Scientist: The target is mitochondrial glutaredoxin-related protein 5 from Protostomia: MSAVTRLFLSSTRPTGALKFIRATFATQPGSKEHIESLIKDKKLVVFMKGTPDAPQCGFSNAVVQILRFHGVNEFDSYNVLQDENVRQGIKDYSNWPTIPQVYINGEFIGGTDIMIEMHKNGELIEELEKIGIRSDLLDNPDKQA

The starting antibody Fv is: VH: QVQLVQSGAEVKKPGSSVKVSCKASGGSISDLGISWVRQAPGQGLEWMGWIIPDQRMKNYAQKFQGRVIITADESSNTAYMELNSLKSEDTAVYYCAKELEDSYDDDGDDFFDGLDIWGQGTMVTVSS VL: DIVLTQTPLSLPVSLGDQASISCRSSQSVRQKNFNSYFHWYLQKPGQSPKLLIYKASNRASGVPDRFSGSGSGTDFTLKISRVEAEDLGVYFCSQDLGLISITFGAGTKLELK

The predicted pose of the binder on its target:
Amino acid sequence: MSAVTRLFLSSTRPTGALKFIRATFATQPGSKEHIESLIKDKKLVVFMKGTPDAPQCGFSNAVVQILRFHGVNEFDSYNVLQDENVRQGIKDYSNWPTIPQVYINGEFIGGTDIMIEMHKNGELIEELEKIGIRSDLLDNPDKQA
Amino acid sequence: QVQLVQSGAEVKKPGSSVKVSCKASGGSISDLGISWVRQAPGQGLEWMGWIIPDQRMKNYAQKFQGRVIITADESSNTAYMELNSLKSEDTAVYYCAKELEDSYDDDGDDFFDGLDIWGQGTMVTVSS
Amino acid sequence: DIVLTQTPLSLPVSLGDQASISCRSSQSVRQKNFNSYFHWYLQKPGQSPKLLIYKASNRASGVPDRFSGSGSGTDFTLKISRVEAEDLGVYFCSQDLGLISITFGAGTKLELK
């Protein structure tokens, strides 16, 4: 038996081998499956330029600052400047052309302008309560920007 | 070099509206971040809002929410600020100013580096 | 709301003096990266404001090196090493809260004794 014949025979169950191969390919950086794995089972995820401690654009900094006004200082974040496949992949996933992007309970909430609007109209307080986070603005309403 | 030229002084009655223009030259208004700032006589500076036309983004200061409308017209290369329901306390010089920007990219620019180019100001007087 | 408190409100000087203007932000500790969005402006009589210093310490284009900015956290300082006649006017500090709002201090009038 040649090496080619043994390899072909080991894949005579193509459903199983194809599922295994497809699962391997689904972990490609920036794929839909990869993006879903970054946000799955996460309360709050922010795709941004830079990090929460060192934002690298003003739009990303605005999202971080809004979250800090509400007392949210720890959350999952991904710096899209470190991976162009993730940067493009998240835009494709949400069908939203800009960074940052905010996800709550796996659902795309919006970018910077939507976060500003939700902050100003009180809707962000409600969204944070859905994930078990009590906004600091409920205790200190005079601390709004 | 970008330059911002504003419309002339206006005298308005209480309850009316004013629309101040800010024409850009040396660059496209669509590529700029434009803020509006006012200064009452003998007073300090008060930010009113901004527009980033290329990003289709705008934001108003909470104090002016519901009274101010900031727009841009690409065909005339002009930004506008409209303030409704005027009161005597709205008497001020109104400035447009360009945000100092970093390099542009296709998924968002950074305009947080200060207001580097200012229009000459437009005096709006609200009196009965 | 953020309040920027400038001191002094009036600063009488002689030409050639060193001048120092302080600005304190009411917003502080949890926002360490916000000191990078602190700016200084000069408004001369009858003129529009002019950007002097951006992001706490960077001189804007065309600003002489006798102007310097420093500070971190909530406390920021503008210094003029040798005041010239063209430096007279009102100095404003500002803090930009990441597109949410821009706040200005009340101003410091630099004037001759």
């Amino acid at each position: 038996m040649s090496a080619v014949t043994r390899l072909f025979l080991s894949s005579t169950r193509p459903t199983g081998a194809l599922k295994f191969i497809r699962a391997t390919f689904a972990t490609q950086p920036g794929s839909k499956e990869h993006i879903e794995s970054l946000i799955k089972d996460k309360k709050l995820v922010v795709f941004m330029k830079g990090t929460p401690d060192a934002p690298q654009c003003g739009f990303s900094n605005a999202v971080v600052q809004i979250l800090r006004f509400h007392g949210v200082n720890e959350f999952d974040s991904y710096n899209v400047l470190q991976d162009e496949n993730v940067r493009q992949g998240i835009k494709d996933y949400s069908n939203w052309p800009t960074i940052p992007q905010v996800y709550i309970n796996g659902e795309f909430i919006g970018g910077t302008d939507i976060m500003i609007e939700m902050h100003k109209n009180g809707e962000l307080i409600e969204e944070l309560e859905k994930i078990g986070i009590r906004s600091d603005l409920l205790d200190n309403p005079d601390k709004q920007a | 070099q970008v330059q911002l030229v504003q419309s002339g002084a206006e005298v308005k009655k209480p309850g009316s509206s004013v629309k101040v223009s800010c024409k850009a030259s040396g660059g496209s208004i669509s590529d700029l971040g434009i803020s509006w700032v006012r200064q009452a006589p003998g007073q300090g500076l008060e930010w009113m809002g901004w527009i980033i036309p290329d990003q289709r983004m705008k934001n108003y200061a909470q104090k002016f929410q519901g009274r101010v409308i900031i727009t841009a017209d690409e065909s005339s290369n002009t930004a506008y600020m409209e303030l409704n329901s005027l009161k005597s306390e709205d008497t001020a010089v109104y400035y447009c100013a360009k945000e100092l920007e970093d390099s542009y990219d296709d998924d968002g620019d950074d305009f947080f580096d200060g207001l580097d180019i200012w229009g000459q100001g437009t005096m709006v007087t609200v009196s009965s | 709301d953020i309040v920027l408190t400038q001191t002094p409100l009036s600063l009488p000087v002689s030409l050639g003096d060193q001048a120092s203007i302080s600005c304190r932000s009411s917003q502080s500790v949890r926002q360490k990266n916000f000191n990078s969005y602190f700016h200084w402006y000069l408004q001369k009589p009858g003129q529009s404001p002019k950007l002097l210093i951006y992001k706490a310490s960077n001189r804007a284009s065309g600003v002489p090196d006798r102007f310097s900015g420093s500070g971190s956290g909530t406390d920021f300082t503008l210094k003029i090493s040798r005041v010239e006649a063209e430096d007279l006017g009102v100095y404003f500090c500002s803090q930009d809260l990441g597109l949410i709002s821009i706040t200005f201090g009340a101003g410091t009038k630099l004037e001759l004794k």

Colleague: Every structure and binding outcome here is a prediction, with no measured affinity behind it.

Scientist: Using H: and L: for the antibody's heavy and light chains, each numbered sequentially, and no prefix for the target, how does binding shift with Q to D at position L:31?

Colleague: It isn't predicted to shift appreciably. L:Q31, in CDR-L1, only grazes Q65 and R68, and the aspartate finds no lasting partner. The backbone hydrogen bond from L:R30 to R68 also goes, apparently at little cost. The starting design remains our template, the best so far, on which each step builds.

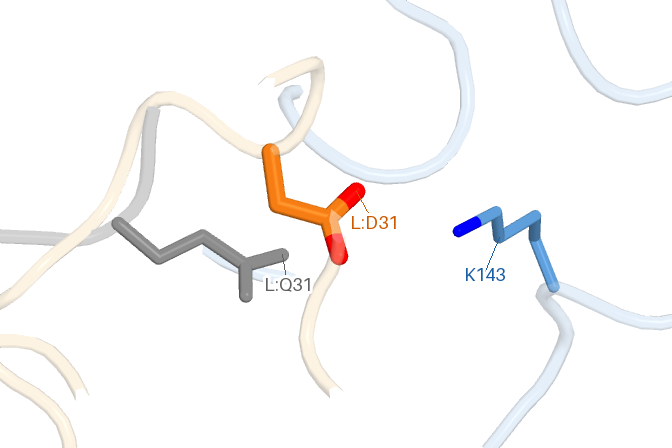
Q to D at L:31 near target K143, with the old side chain gray, the new one orange and the target blue. The close-ups each come from a single predicted structure, whose polar contacts are dashed; the text follows the consensus of the predictions, so the two can differ.

Scientist: Does G to A at position H:108 hurt binding?

Colleague: No, predicted binding is essentially unchanged, so the template stays. This CDR-H3 glycine hydrogen-bonds to K49 through its backbone, whereas alanine hardly reaches it. The salt bridges from H:D105 to R87 and H:D107 to K49 disappear too, as does the packing of H:D107 on K91. The contacts don't explain why these losses matter so little.

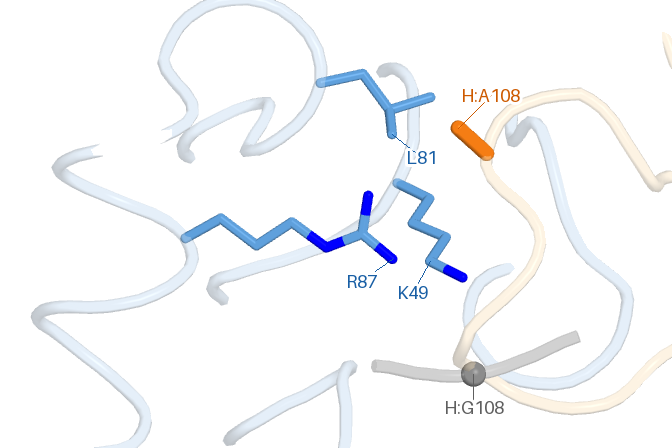
G to A at H:108, with target K49, L81 and R87.

Scientist: Would a variant with L to F at L:97, G to P at L:98 and I to T at L:100 outcompete the template?

Colleague: No, it is predicted to lose, and we keep the template. These CDR-L3 residues face a target helix: L:L97 rests on Q65, L:G98 skims G58, N61 and A62, and L:I100 sits against I66 and F69. The variant has no reliable placement. Proline may constrain the loop and threonine may weaken its hydrophobic contact, but this step can't separate the swaps.

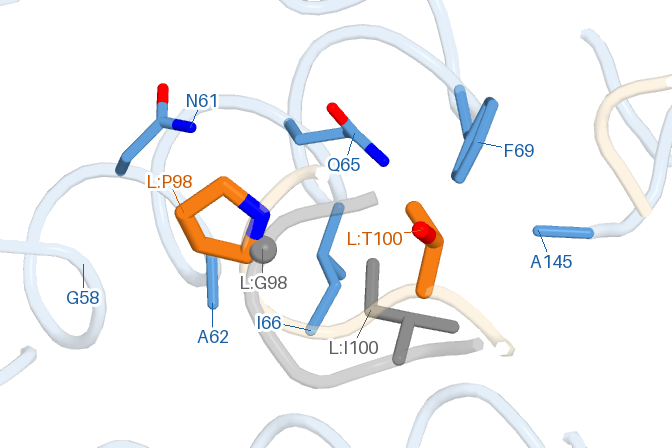
I to T at L:100 and G to P at L:98, overlaid on the earlier pose beside target G58, N61, A62, I66 and F69.

Scientist: Suppose I'm ordering a variant with D to K at H:107, L to K at L:97 and S to R at L:101. Does it bind better or worse?

Colleague: Far worse, by prediction, so the swaps are dropped. In the template, H:D107 forms salt bridges with K49, R87 and K91 and a backbone hydrogen bond with I99. Lysine would plausibly be repelled by that positive cluster. But the variant also adds charge at L:97, against Q65, and at L:101, which brushes A145. With no dependable pose, repulsion is only one candidate cause.

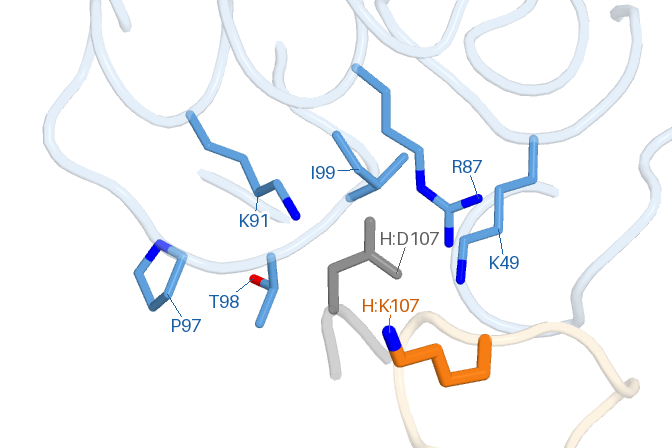
D to K at H:107, overlaid on the earlier pose with target K49, R87, K91 and I99.

Scientist: Describe how the variant with N to Q at position H:59 binds compared with the template.

Colleague: It is expected to bind more weakly. H:N59, in CDR-H2, hydrogen-bonds to K120, and with glutamine the complex becomes uncertain. Both side chains carry an amide, so the extra methylene may put that group in the wrong place. Asparagine stays.

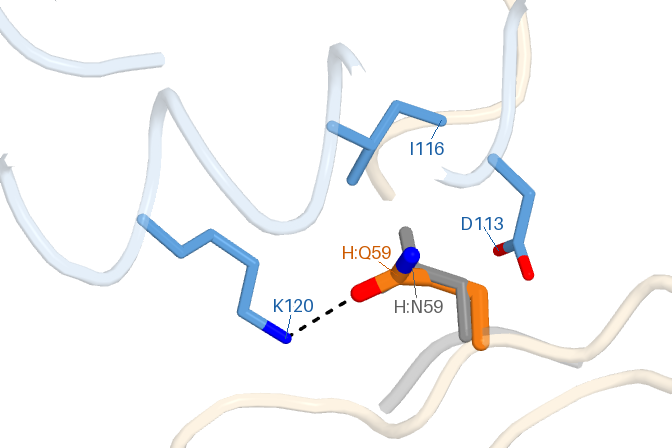
N to Q at H:59, with target D113, I116 and K120.

Scientist: How does a variant with I to P at H:52, F to W at L:34 and L to N at L:97 fare?

Colleague: It fares much worse in the prediction and isn't kept. H:I52 lies against the ring of F59, while L:F34 and L:L97 lean on Q65. No trustworthy pose emerges for the replacements. Proline could distort CDR-H2, tryptophan could crowd the helix, and asparagine offers less nonpolar surface, but none can be singled out.

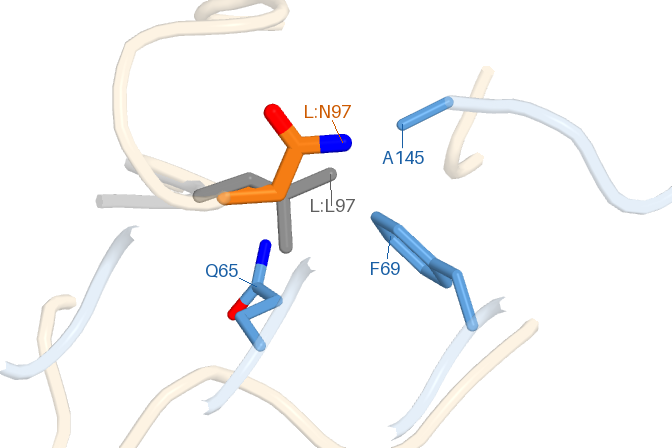
L to N at L:97, overlaid on the earlier pose near target Q65 and F69.

Scientist: How does binding shift with N to D at H:59, F to P at H:112 and L to P at L:97?

Colleague: The prediction shifts downward, leaving the template as it is. The original residues contact K120, F59 and Q65 respectively, and the variant's position on the target is unclear. Aspartate could in principle pair with K120, but any such effect is mixed with two prolines that remove large hydrophobic side chains and restrict the loops.

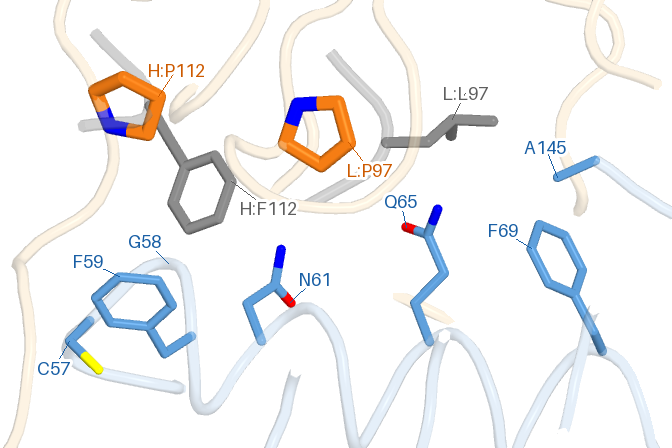
L to P at L:97 and F to P at H:112, overlaid on the earlier pose with target G58, F59, Q65 and F69.

Scientist: Does N to L at position H:59 hurt binding?

Colleague: Yes, predicted binding falls sharply, and no convincing pose remains. Leucine is close to asparagine in size, but its side chain cannot hydrogen-bond to K120. Taken with glutamine, this suggests that the position needs both polarity and a particular reach. We keep asparagine.

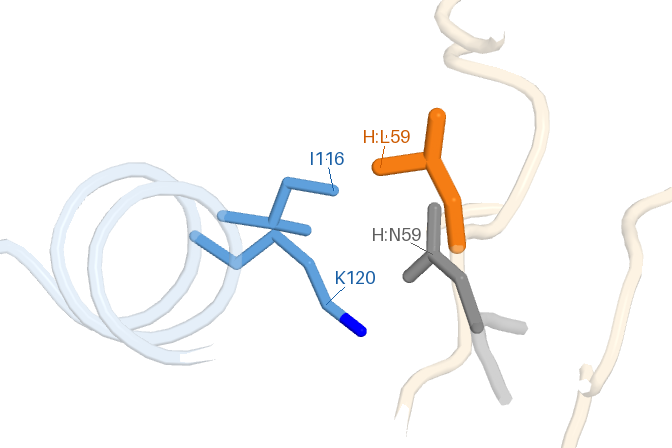
N to L at H:59, with target I116 and K120.

Scientist: Would Q to R at H:55, D to G at H:110 and Q to D at L:31 together outcompete the template?

Colleague: Yes, they are predicted to, and this becomes the template. In CDR-H2, H:Q55 scarcely meets T98, whereas arginine packs against F59, a pairing that suits its long, flat-ended side chain. H:D110 rested on C57 and hydrogen-bonded to the G58 backbone; glycine bonds to G58 through its own backbone. Its neighbors move in, H:D109 against K49 and C57, and H:F111 against C57, perhaps because glycine leaves room.

L:D31 again has no stable contact, and the bond from L:R30 to R68 is again lost. Since that swap alone was neutral, the heavy-chain pair is the likelier source of the gain, though neither is isolated.

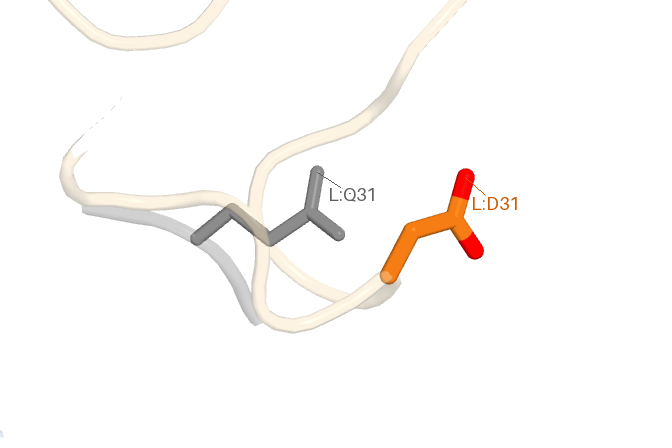
Q to D at L:31, with no target residue close enough to be drawn.

Scientist: If I order L to F at position L:97 on its own, does it bind better or worse?

Colleague: Worse; modelled binding drops, so leucine stays. In the current template it packs against F69. Phenylalanine lies against Q65 instead, and the antibody's pose shifts. The rigid ring may not fit where the branched side chain does, even though both are hydrophobic.

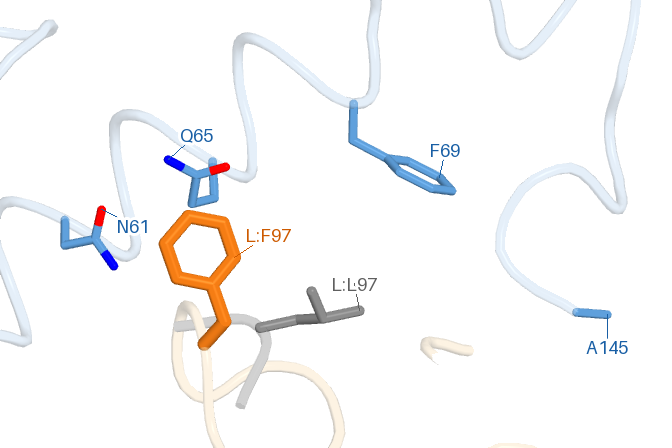
L to F at L:97, with target N61, Q65 and F69.

Scientist: Describe how the variant with just I to T at position L:100 binds.

Colleague: It is predicted to bind more weakly than the template. Isoleucine covers Q65, I66 and F69, while threonine holds no consistent contact. A smaller, more polar side chain probably suits this largely hydrophobic patch poorly. H:D109 gains a hydrogen bond to the S60 backbone and packing on I99, apparently without compensating. Isoleucine stays.

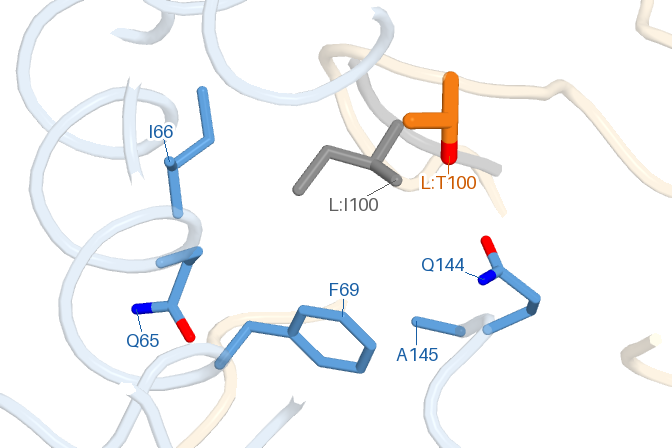
I to T at L:100, with target Q65, I66 and F69.

Scientist: How does G to L at position H:33 fare against the target?

Colleague: It fares better in the prediction and is carried forward. Neither residue at this CDR-H1 position makes sustained contact with the target. The gains lie elsewhere: H:F111 packs against P55, L:K32 against D53, and L:Y37 hydrogen-bonds to N61. Leucine may support the neighboring loops, although the contacts don't show how.

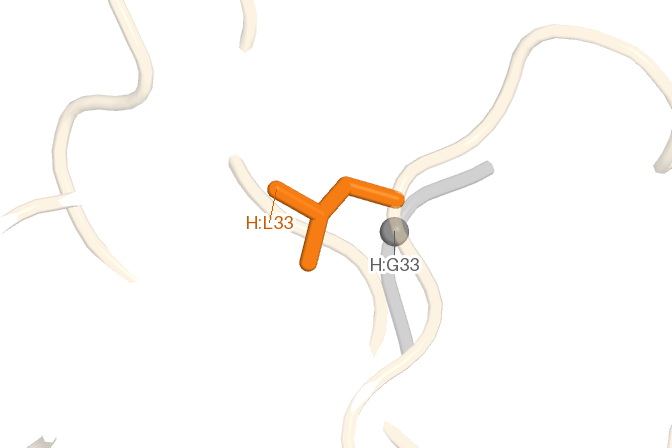
G to L at H:33, with no target residue close enough to be drawn.

Scientist: How does binding shift, if at all, with K to A at position L:32?

Colleague: Predicted binding shifts upward, and alanine joins the template. The CDR-L1 lysine packs against D53 and shares a backbone hydrogen bond with it. Alanine keeps the packing and loses the bond, so the contacts don't account for the gain. Lysine formed no salt bridge with D53, so its long, charged side chain may have contributed little.

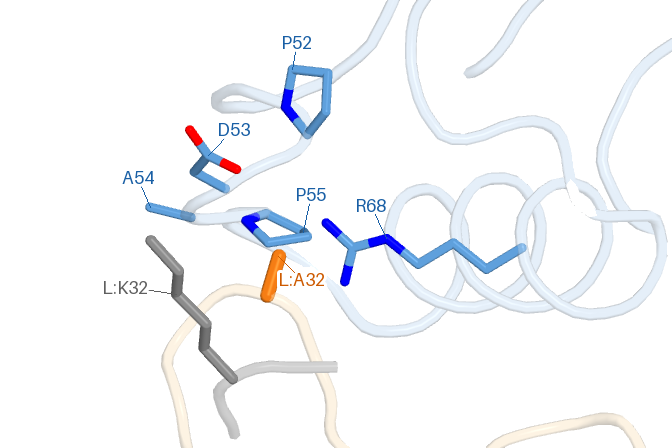
K to A at L:32, with target P52, D53, P55 and R68.

Scientist: Does Y to V at position H:104 hurt binding?

Colleague: No, it is predicted to help, and this variant becomes the template. The CDR-H3 tyrosine only brushes Q56, valine has no regular target contact, and H:D105 stops packing against K49. No new contact explains the improvement. An effect on the loop's shape is one possibility.

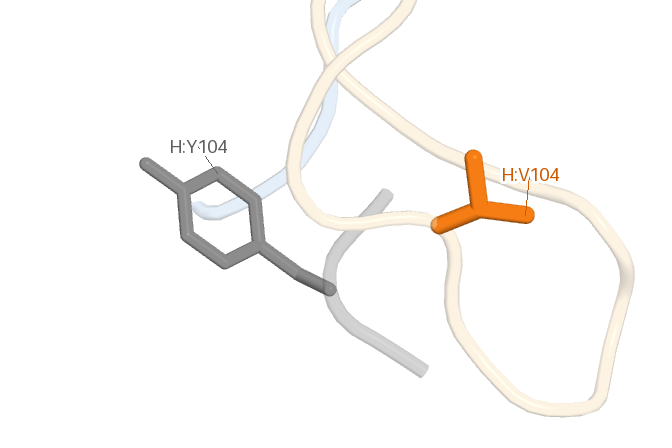
Y to V at H:104, with no target residue close enough to be drawn.

Scientist: Would D to L at position H:105 outcompete the template?

Colleague: No, it is expected to lose, so aspartate stays. Leucine packs against K49 and L81 but gives up the salt bridges to K49 and R87. The bridges from H:D106 to R87 and H:D107 to K91 also vanish, H:D109 leaves C57, and H:R55 ends up near the like charge of K49. H:F111 gains contact with G58, but added packing seems a poor exchange for the charge network.

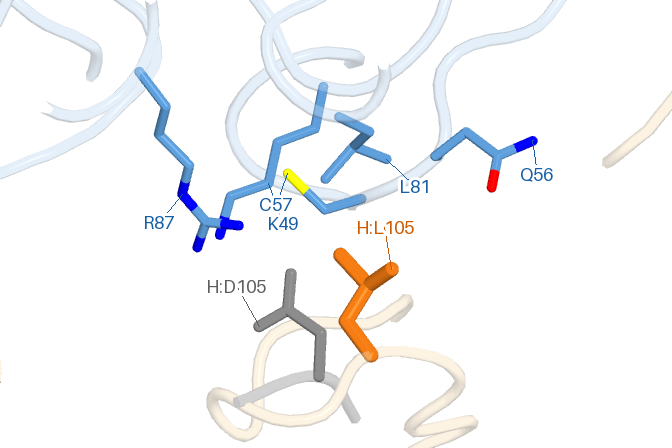
D to L at H:105, with target K49, L81 and R87.

Scientist: Which design is best overall?

Colleague: The template with leucine at H:33, arginine at H:55, valine at H:104, glycine at H:110, aspartate at L:31 and alanine at L:32. It has a confidently modelled interface and is predicted to bind far better than the starting design.

Its sequence is: VH: QVQLVQSGAEVKKPGSSVKVSCKASGGSISDLLISWVRQAPGQGLEWMGWIIPDRRMKNYAQKFQGRVIITADESSNTAYMELNSLKSEDTAVYYCAKELEDSVDDDGDGFFDGLDIWGQGTMVTVSS VL: DIVLTQTPLSLPVSLGDQASISCRSSQSVRDANFNSYFHWYLQKPGQSPKLLIYKASNRASGVPDRFSGSGSGTDFTLKISRVEAEDLGVYFCSQDLGLISITFGAGTKLELK

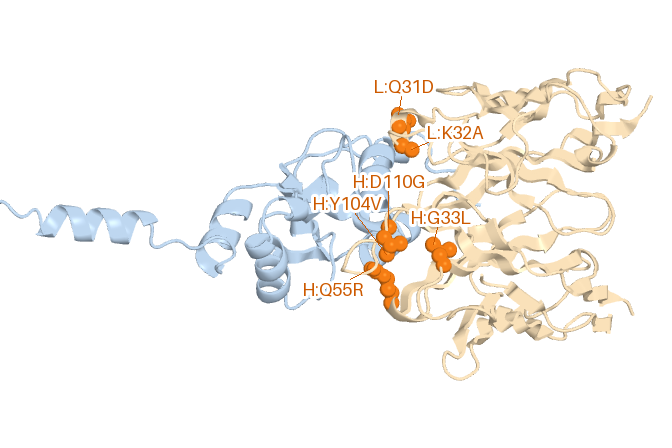
The whole final complex, with the target pale blue, the antibody pale orange and the side chains changed from the start as orange spheres.

Scientist: What does this target want from a binder?

Colleague: The predictions favor acidic side chains facing K49, R87 and K91, supplied here by H:D105, H:D106, H:D107 and H:D109. They favor packing around F59, from H:I52, H:R55, H:M57, H:F112 and L:L99. Between those regions, H:G110 bonds to the G58 backbone and H:F111 covers P55, Q56 and C57.

Near the helix carrying I66 and F69, branched hydrophobic residues are preferred: isoleucine at L:100 and leucine at L:97. Polar contacts complete the interface, with L:Y37 bonding to N61, and H:N59, H:Q65 and the H:Y60 backbone bonding to K120. Away from the main contacts, the predictions also favor leucine at H:33, valine at H:104 and alanine at L:32, for less evident reasons.

They argue against trading the acid at H:105 for a hydrophobic residue, lengthening H:59 or making it nonpolar, and putting phenylalanine at L:97 or threonine at L:100. Prolines in the contacting loops and lysine facing the positive cluster also look unfavorable, though that evidence comes only from combined swaps.